# A helical minibinder against a peptidyl-prolyl cis-trans isomerase

The surface that the binder covered on this peptidyl-prolyl cis-trans isomerase was a patchwork of strands, loops and a short helix, with aromatic and aliphatic side chains lying among charged ones. The binder, 87 residues long, met it with its second and third helices.

Target sequence: MTSAILNTNMGNITIEFFDEQAPNTVANFIKLAKADFYNGVKFHRVIKGFMVQGGDPLTKDDAKINLWGTGGPGYSFADEIHKDNKNDIGTIAMANSGPNTNGSQFFINTASNNFLDGKHTVFGKVVSGMEVITKIENTPTGTSDRPLTPVVIESITFK

Starting binder sequence: DEYREFRRELRAEVLGLAAPLTDRGRRRVAEELREALENAARALRVIDDFTADREERRELKREFIEEQRERQPREFREYIEEVAEEE

The predicted pose of the binder on its target:
């Protein structure tokens, strides 16, 4: 299994990927991460008791705050929903705008959100740093669920 | 709508469970309840972003509310017990 560390300004989060169950989704995330696509990307939507969402490259630019949530890598790819696709607490899943609209945006479940299991590809789980996720989840938010103090992915490393 | 029904039901149950607490304890529970209901409303708006299909949105929202109906009363019962122990 491949794993990565999200190095954030609030601490480090280690994700173990579901390479076999969601191979194209995992490959896409790794490709973008290794190209530094996520460096400087924010967790731009934080809803306590639900999930924390990031992966939009537009969030690197504060001047584009009205467009945050609409960005991606310039392409879409298919869902990889499998029978073990469970949006359990601590899993990472693809954000989308309907079937087969995966891009770069993702969310980390801070609750069991199993009503999403048929709609959002789950491609990994947090194996270390869940306390960092809890800190992010509890950060004060303002308009459009934006953290008042930015939560930033500074880099993604692979070990 | 289903969210308004859920809100009324949860309020009634949680405030009833909190009635034996001090005024401070009841205010803490009320604040937590308001926050939980606001977060549920925000999550429902996220579901509007997740799919363009109107029927799927309705179904996802219904399923979300049903999960909240199961989860929230249990979690508030536990929270109220914690508040009571601190008092």
């Amino acid at each position: 299994m491949t794993s990565a560390i999200l190095n954030t300004n609030m601490g480090n989060i280690t994700i173990e990927f579901f390479d076999e169950q969601a191979p194209n989704t995992v490959a896409n995330f790794i490709k973008l991460a290794k190209a530094d696509f996520y460096n400087g990307v924010k967790f731009h939507r934080v809803i306590k008791g639900f999930m924390v969402q990031g992966g939009d490259p537009l969030t690197k630019d504060d001047a584009k705050i009205n467009l945050w949530g609409t960005g991606g890598p310039g392409y879409s790819f298919a869902d990889e929903i499998h029978k073990d696709n469970k949006n359990d607490i601590g899993t990472i899943a693809m954000a989308n705008s309907g079937p087969n609209t995966n891009g770069s945006q993702f969310f980390i479940n801070t609750a069991s959100n199993n009503f999403l299991d048929g709609k959002h590809t789950v491609f990994g789980k947090v194996v270390s740093g869940m306390e960092v996720i809890t800190k992010i989840e509890n950060t004060p938010t303002g308009t459009s669920d934006r953290p008042l103090t930015p939560v930033v992915i500074e880099s993604i490393t692979f070990k | 709508d289903e969210y308004r029904e859920f809100r009324r039901e949860l309020r009634a149950e949680v405030l009833g469970l909190a009635a034996p607490l001090t005024d401070r304890g009841r205010r803490r529970v009320a604040e937590e309840l308001r926050e939980a209901l606001e977060n549920a409303a925000r999550a429902l708006r996220v579901i509007d972003d997740f799919t363009a299909d109107r029927e799927e949105r309705r179904e996802l929202k219904r399923e979300f509310i049903e999960e909240q109906r199961e989860r929230q009363p249990r979690e508030f019962r536990e929270y109220i017990e914690e508040v009571a122990e601190e008092e």

All structures and binding outcomes described here came from computer prediction, and none was measured. Each mutant was built on the best design so far, called the template, and compared with it. Changes always refer to the binder, and the starting design was the first template.

## 1. F50L/A52L/R71E

With F50L/A52L/R71E, the modelled interface deteriorated. Binder F50, in helix 2, had rested against target L116 and H120 and formed a backbone hydrogen bond with target G98. Binder R71, in helix 3, had donated a hydrogen bond to the backbone of target G49, which glutamate cannot do, while loop residue A52 had only grazed target S97. The mutant had no reliable placement, and the loss could not be assigned to any one change.

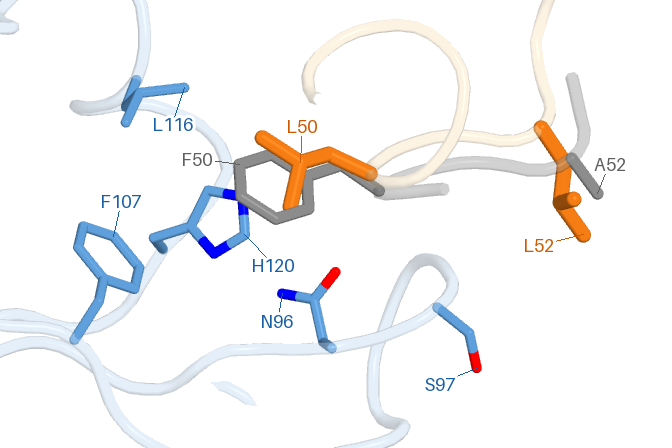
F50L and A52L near target N96, S97, L116 and H120, with old side chains in gray, new ones in orange and target residues in blue. Each close-up shows one of several predicted models, with close polar atoms joined by dashes; only those that persist from model to model count as bonds in the text.

## 2. E35M/V46A/F50Q

Computed binding went down with E35M/V46A/F50Q. In the template, binder E35 had lightly brushed target K48, and binder V46 had leaned on target R45 and F50. The mutant shortened that valine and replaced the binder's F50 ring with a polar amide. Either might have cost nonpolar contact, but the complex was too uncertain to tell.

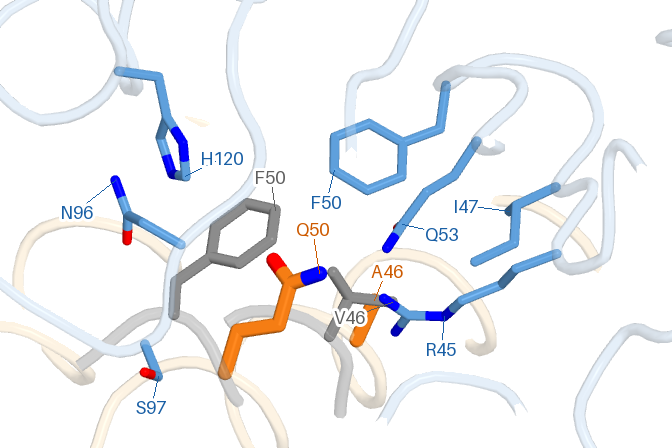
F50Q and V46A near target R45, I47, F50 and H120.

## 3. F64D

F64D was predicted to weaken binding greatly. Binder F64, in helix 3, had lain against target F115, and the mutant found no dependable pose. Aspartate is short, charged and costly to strip of water, so it was probably a poor partner for an aromatic ring.

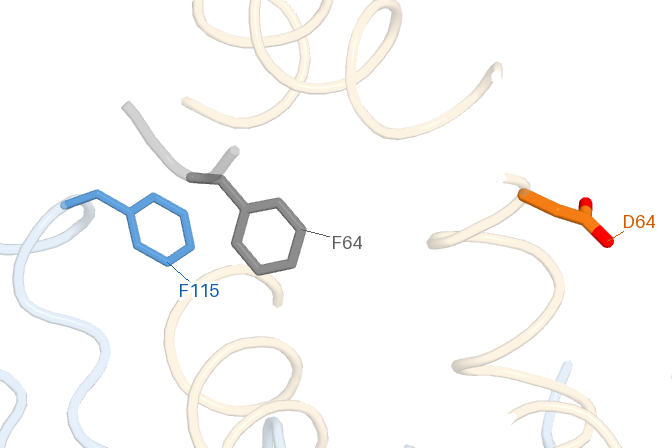
F64D beside target F115, with the mutant laid onto the template's pose.

## 4. R42I

R42I scored far below the template. Binder R42, in helix 2, had run alongside target I47 and ended in a salt bridge with target D145. Isoleucine offers a nonpolar surface but has neither the reach nor the charge of arginine, a likely reason why no convincing complex emerged.

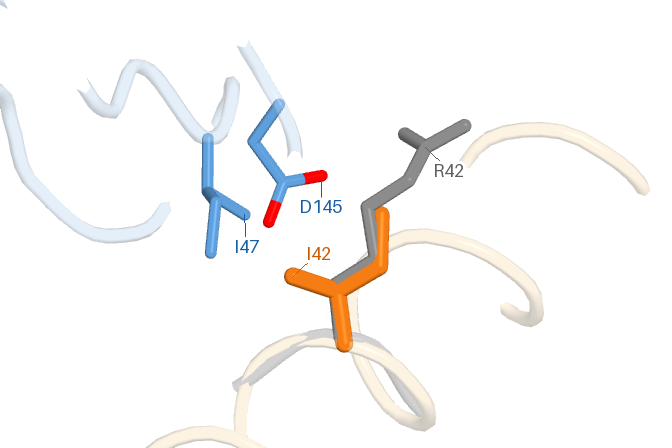
R42I near target I47 and D145, with the mutant superimposed on the template's pose.

## 5. F50A

F50A was expected to hurt binding. This change isolated the binder ring that had lain on target L116 and H120, and without it the binder's position became uncertain. Alanine can still form a backbone hydrogen bond like the one to target G98, so the loss pointed to the side chain.

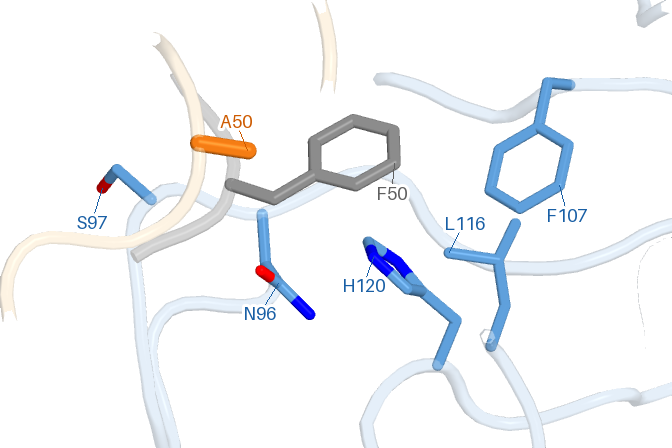
F50A near target N96, S97, L116 and H120.

## 6. D23A/A40V/A41I

The modelled interface deteriorated with D23A/A40V/A41I. None of these helix 2 residues had been in steady contact with the target, so the contacts did not explain why the mutant lacked a settled pose. An indirect effect was possible, since valine and isoleucine suit helices less well than alanine.

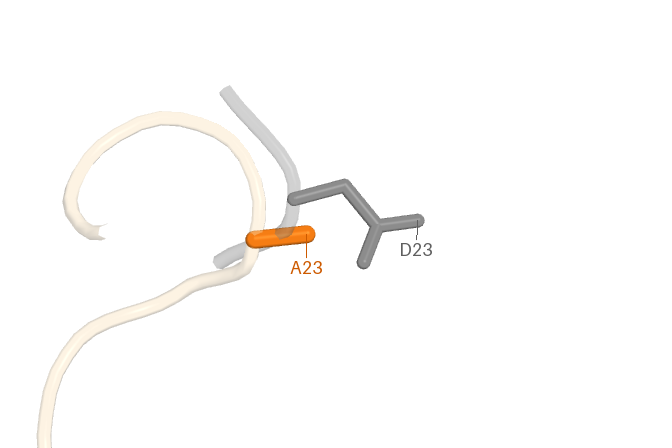
D23A, with no target residue close enough to be drawn.

## 7. N39E/R45E/E67N

Computed binding fell steeply for N39E/R45E/E67N. Binder N39 had touched target K48 and hydrogen-bonded to its backbone, and binder E67 had done the same with target F115. Binder R45 had no lasting partner. The mutant could not be placed with confidence. Altered polar contacts or the added negative charge on helix 2 might have been responsible.

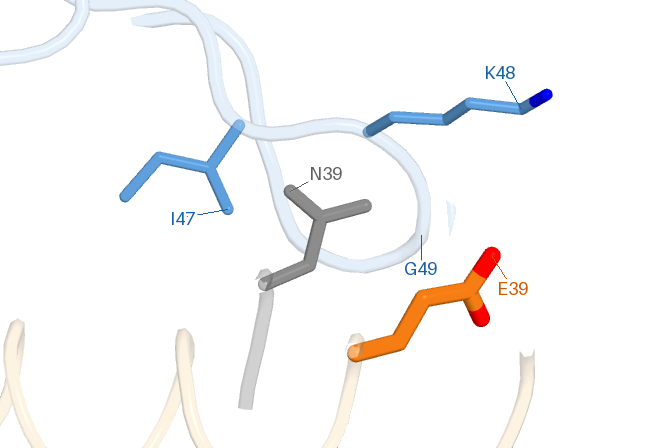
N39E near target I47, K48 and G49.

## 8. F64W

F64W scored below the template. Tryptophan kept an aromatic side chain at the binder position facing target F115, yet gave no trustworthy pose. Aromatic character alone was evidently insufficient, and the larger indole may have fitted the space poorly.

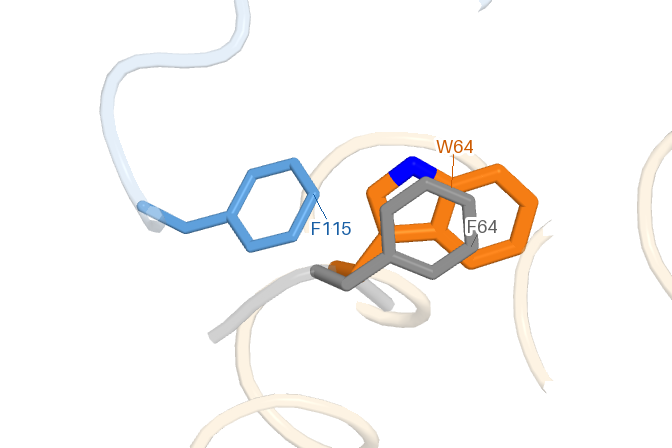
F64W beside target F115.

## 9. N39S/F50I/R71K

N39S/F50I/R71K was expected to hurt binding badly. Serine shortened the binder's reach toward target K48, isoleucine replaced the flat ring on target L116 and H120, and lysine replaced the guanidinium group bonded to the backbone of target G49. Each change preserved polarity, hydrophobicity or charge while altering shape. Their separate effects could not be read from the unresolved complex.

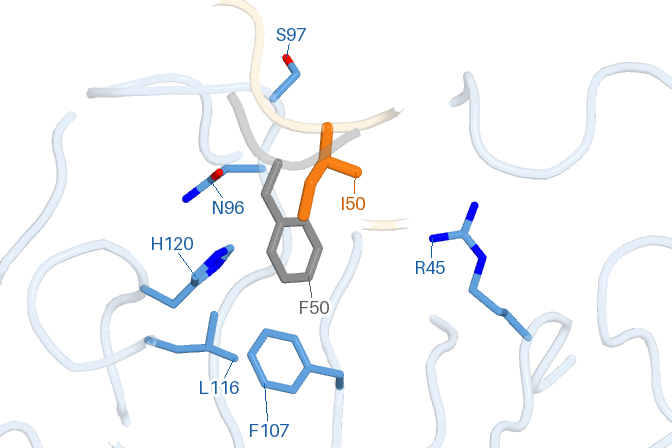
F50I near target N96, S97, L116 and H120, with the mutant laid onto the template's pose.

## 10. F64L

F64L was predicted to weaken binding. Leucine kept the binder nonpolar opposite target F115, but the mutant had no well-defined pose. In this template, the smaller side chain may not have reproduced the fit of phenylalanine.

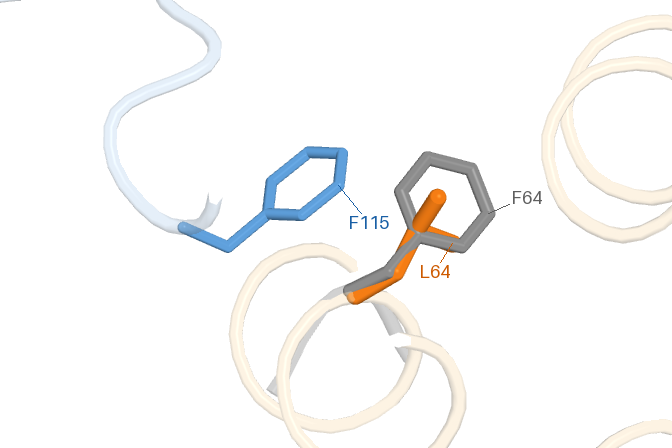
F64L beside target F115.

## 11. E63G

With E63G the modelled interface improved, and this mutant became the template. Binder position 63, in helix 3, only skimmed target F115 both before and after. The differences lay elsewhere: binder F50 gained contact with target F50, while binder N39 lost its hydrogen bond to the backbone of target K48. Glycine usually destabilizes a helix, but removing the glutamate may have let the binder settle differently on the target's aromatic rings.

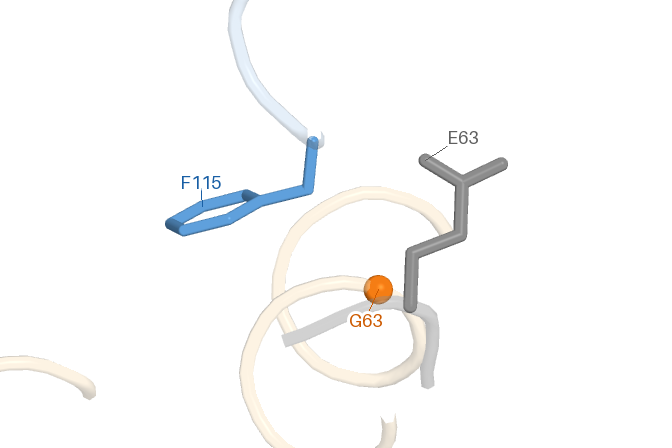
E63G beside target F115.

## 12. F50Y

F50Y sent computed binding sharply down. In the new template, the binder's F50 ring sat among target F50, L116 and H120. Tyrosine added only a hydroxyl group, yet no reliable pose remained. The site may have lacked the room or a suitable partner for a polar tip.

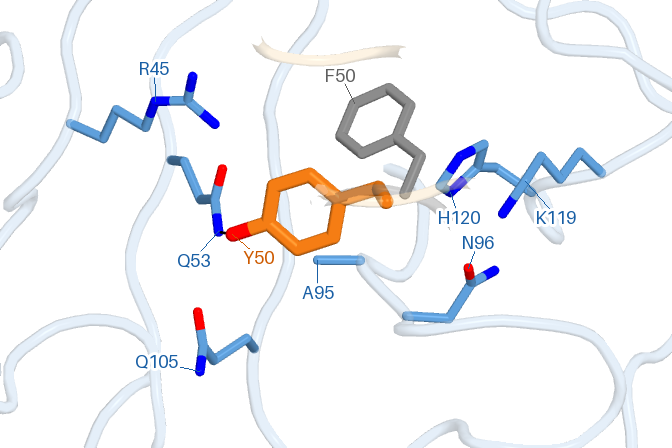
F50Y near target R45, Q53, N96 and H120.

## 13. R42L/E56D/R71S

R42L/E56D/R71S scored far below the template. There, binder R42 hydrogen-bonded to target T141 and the backbone of target V46, besides contacting I47 and pairing with D145. Binder E56 formed a salt bridge with target K119, and binder R71 reached the backbone of target G49. Leucine removed a charge, while aspartate and serine shortened the other side chains. Any of these could have contributed to leaving the binder without a clear placement.

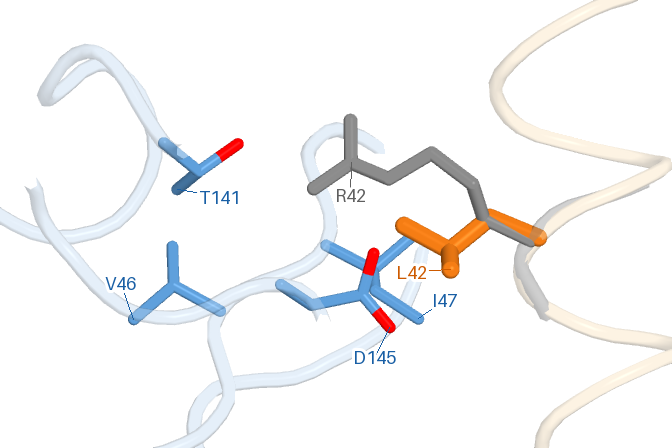
R42L near target V46, I47, T141 and D145, with the mutant superimposed on the template's pose.

## 14. R42V

The modelled interface deteriorated severely with R42V, and the pose became unreliable. Like isoleucine before it, valine could offer no side-chain hydrogen bond or charge to the target around V46, T141 and D145. Together these mutants suggested that the site needed arginine's polar end, and that nonpolar contact with target I47 could not substitute.

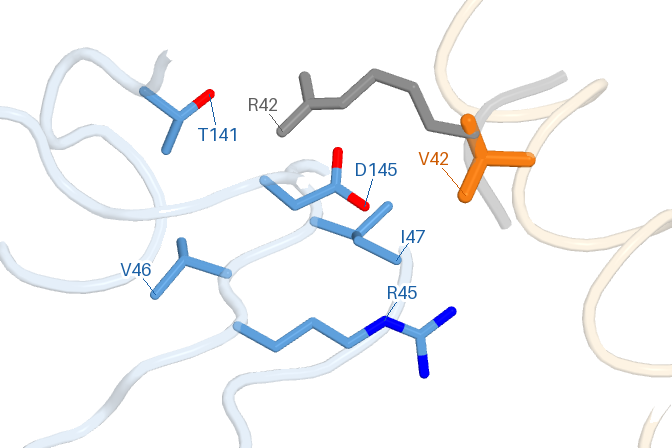
R42V near target V46, I47, T141 and D145.

## 15. V46E

V46E was predicted to weaken binding by a wide margin. Binder V46 had nestled against target R45, I47 and F50. Glutamate might in principle have paired with that arginine, but no credible complex formed. A longer, charged side chain was probably hard to accommodate beside the two nonpolar residues.

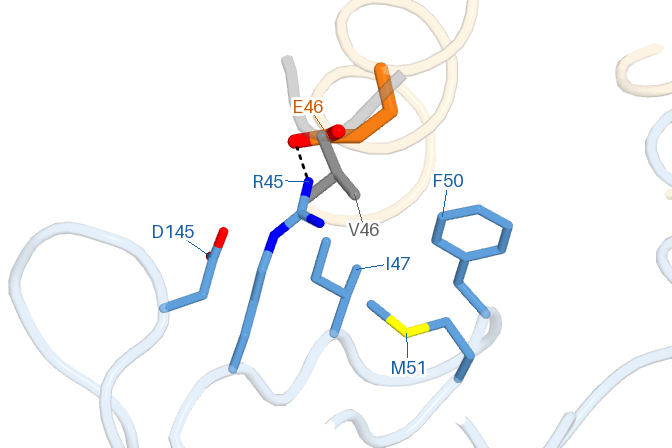
V46E near target R45, I47, F50 and D145.

## 16. A43E/A52Q/L60F

Computed binding dropped heavily with A43E/A52Q/L60F. In the template, binder A43 sat against target F50, A52 grazed target S97, and L60 rested on target F115. All three side chains grew, and the first brought a charge up to an aromatic ring. Crowding or charge burial was plausible, though the uncertain pose singled out no change.

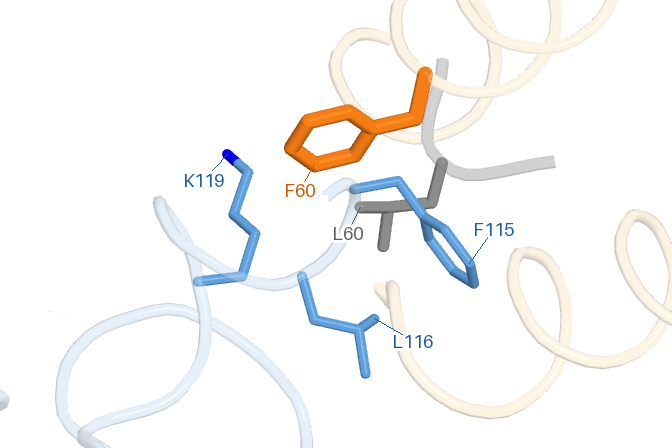
L60F near target F115, L116 and K119.

## 17. E13L/V46A/E67A

E13L/V46A/E67A scored far above the template and replaced it. Binder position 13, in helix 1, had no steady target contact before or after. Binder A46 still met target R45 but gave up the valine's contacts with I47 and F50, and binder A67 only brushed target F115, where glutamate had packed.

The gain thus came with less contact at the changed positions. Smaller side chains may have eased the fit, or removing a charge beside target F115 may have helped, but no mutant separated these effects. V46A had also been part of the second mutant, whose loss may have owed more to F50Q.

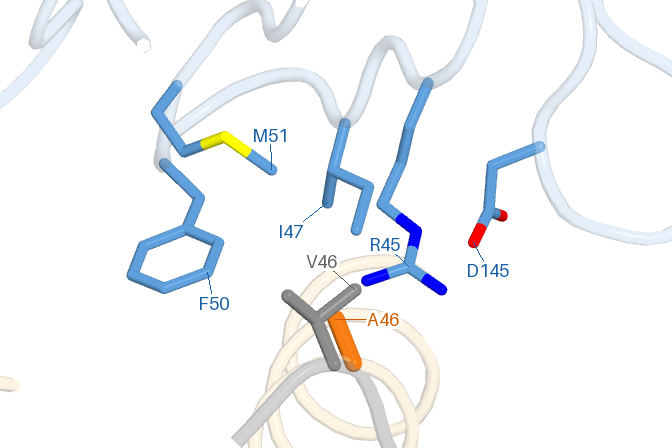
V46A near target R45, I47, F50 and D145.

## 18. F64L/E81R/E85A

F64L/E81R/E85A was predicted to strengthen binding, and all three changes were kept. Binder L64 lay against target F50 and F115, as phenylalanine had in the template, and binder A67 now packed against F115. Binder positions 81 and 85, late in helix 3, had no steady target contact in either design.

F64L alone had lowered computed binding in the starting design. The smaller neighbours now at binder positions 63 and 67 may have made leucine a better fit, or the two distant changes may have supplied the gain by altering the binder's charge or helix stability.

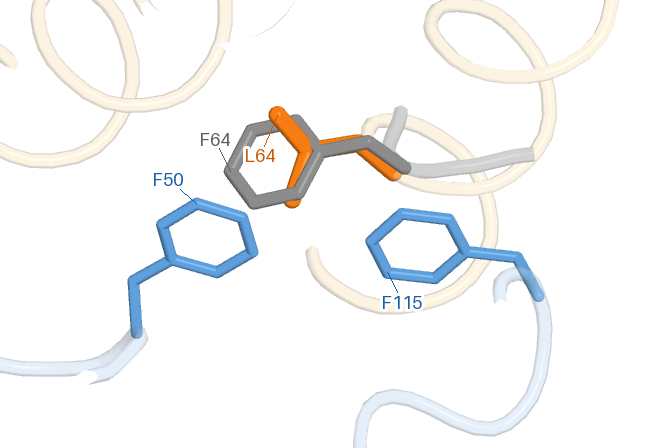
F64L beside target F50 and F115.

## The final design and what the target favored

The best design carried E13L/V46A/E63G/F64L/E67A/E81R/E85A. It scored far above the starting design, and its interface was predicted with confidence.

Final binder sequence: DEYREFRRELRALVLGLAAPLTDRGRRRVAEELREALENAARALRAIDDFTADREERRELKRGLIEAQRERQPREFREYIREVAAEE

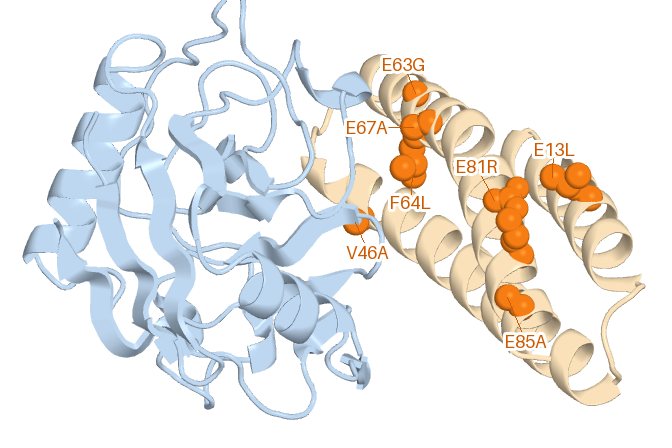
The whole final complex, with the target in pale blue, the binder in pale orange and the side chains that differ from the start as orange spheres.

The predictions favored two anchors on binder helix 2. One was phenylalanine at position 50, set among target F50, L116 and H120, with its backbone bonded to G98. The other was arginine at position 42, lying along target I47 and engaging D145, T141 and the backbone of V46. Every replacement tried at either position, alone or in combination, lowered computed binding.

Around target F50 and F115, the predictions favored compact, uncharged binder residues: alanine at 43, 46 and 67, glycine at 63, and phenylalanine or leucine at 64, depending on the rest of the sequence. Of the changes kept, only E63G was tested alone with a predicted gain.

Polar contacts completed the final interface. Binder E35, D49 and E56 formed salt bridges with target K48, R45 and K119, respectively, while binder N39 rested on K48 and R71 bonded to the backbone of G49. Their individual worth was never isolated.

The changes that the predictions most clearly argued against were an acidic residue at binder position 46 or 64, tryptophan at 64, a short nonpolar side chain at 42, and removing or hydroxylating the ring at 50.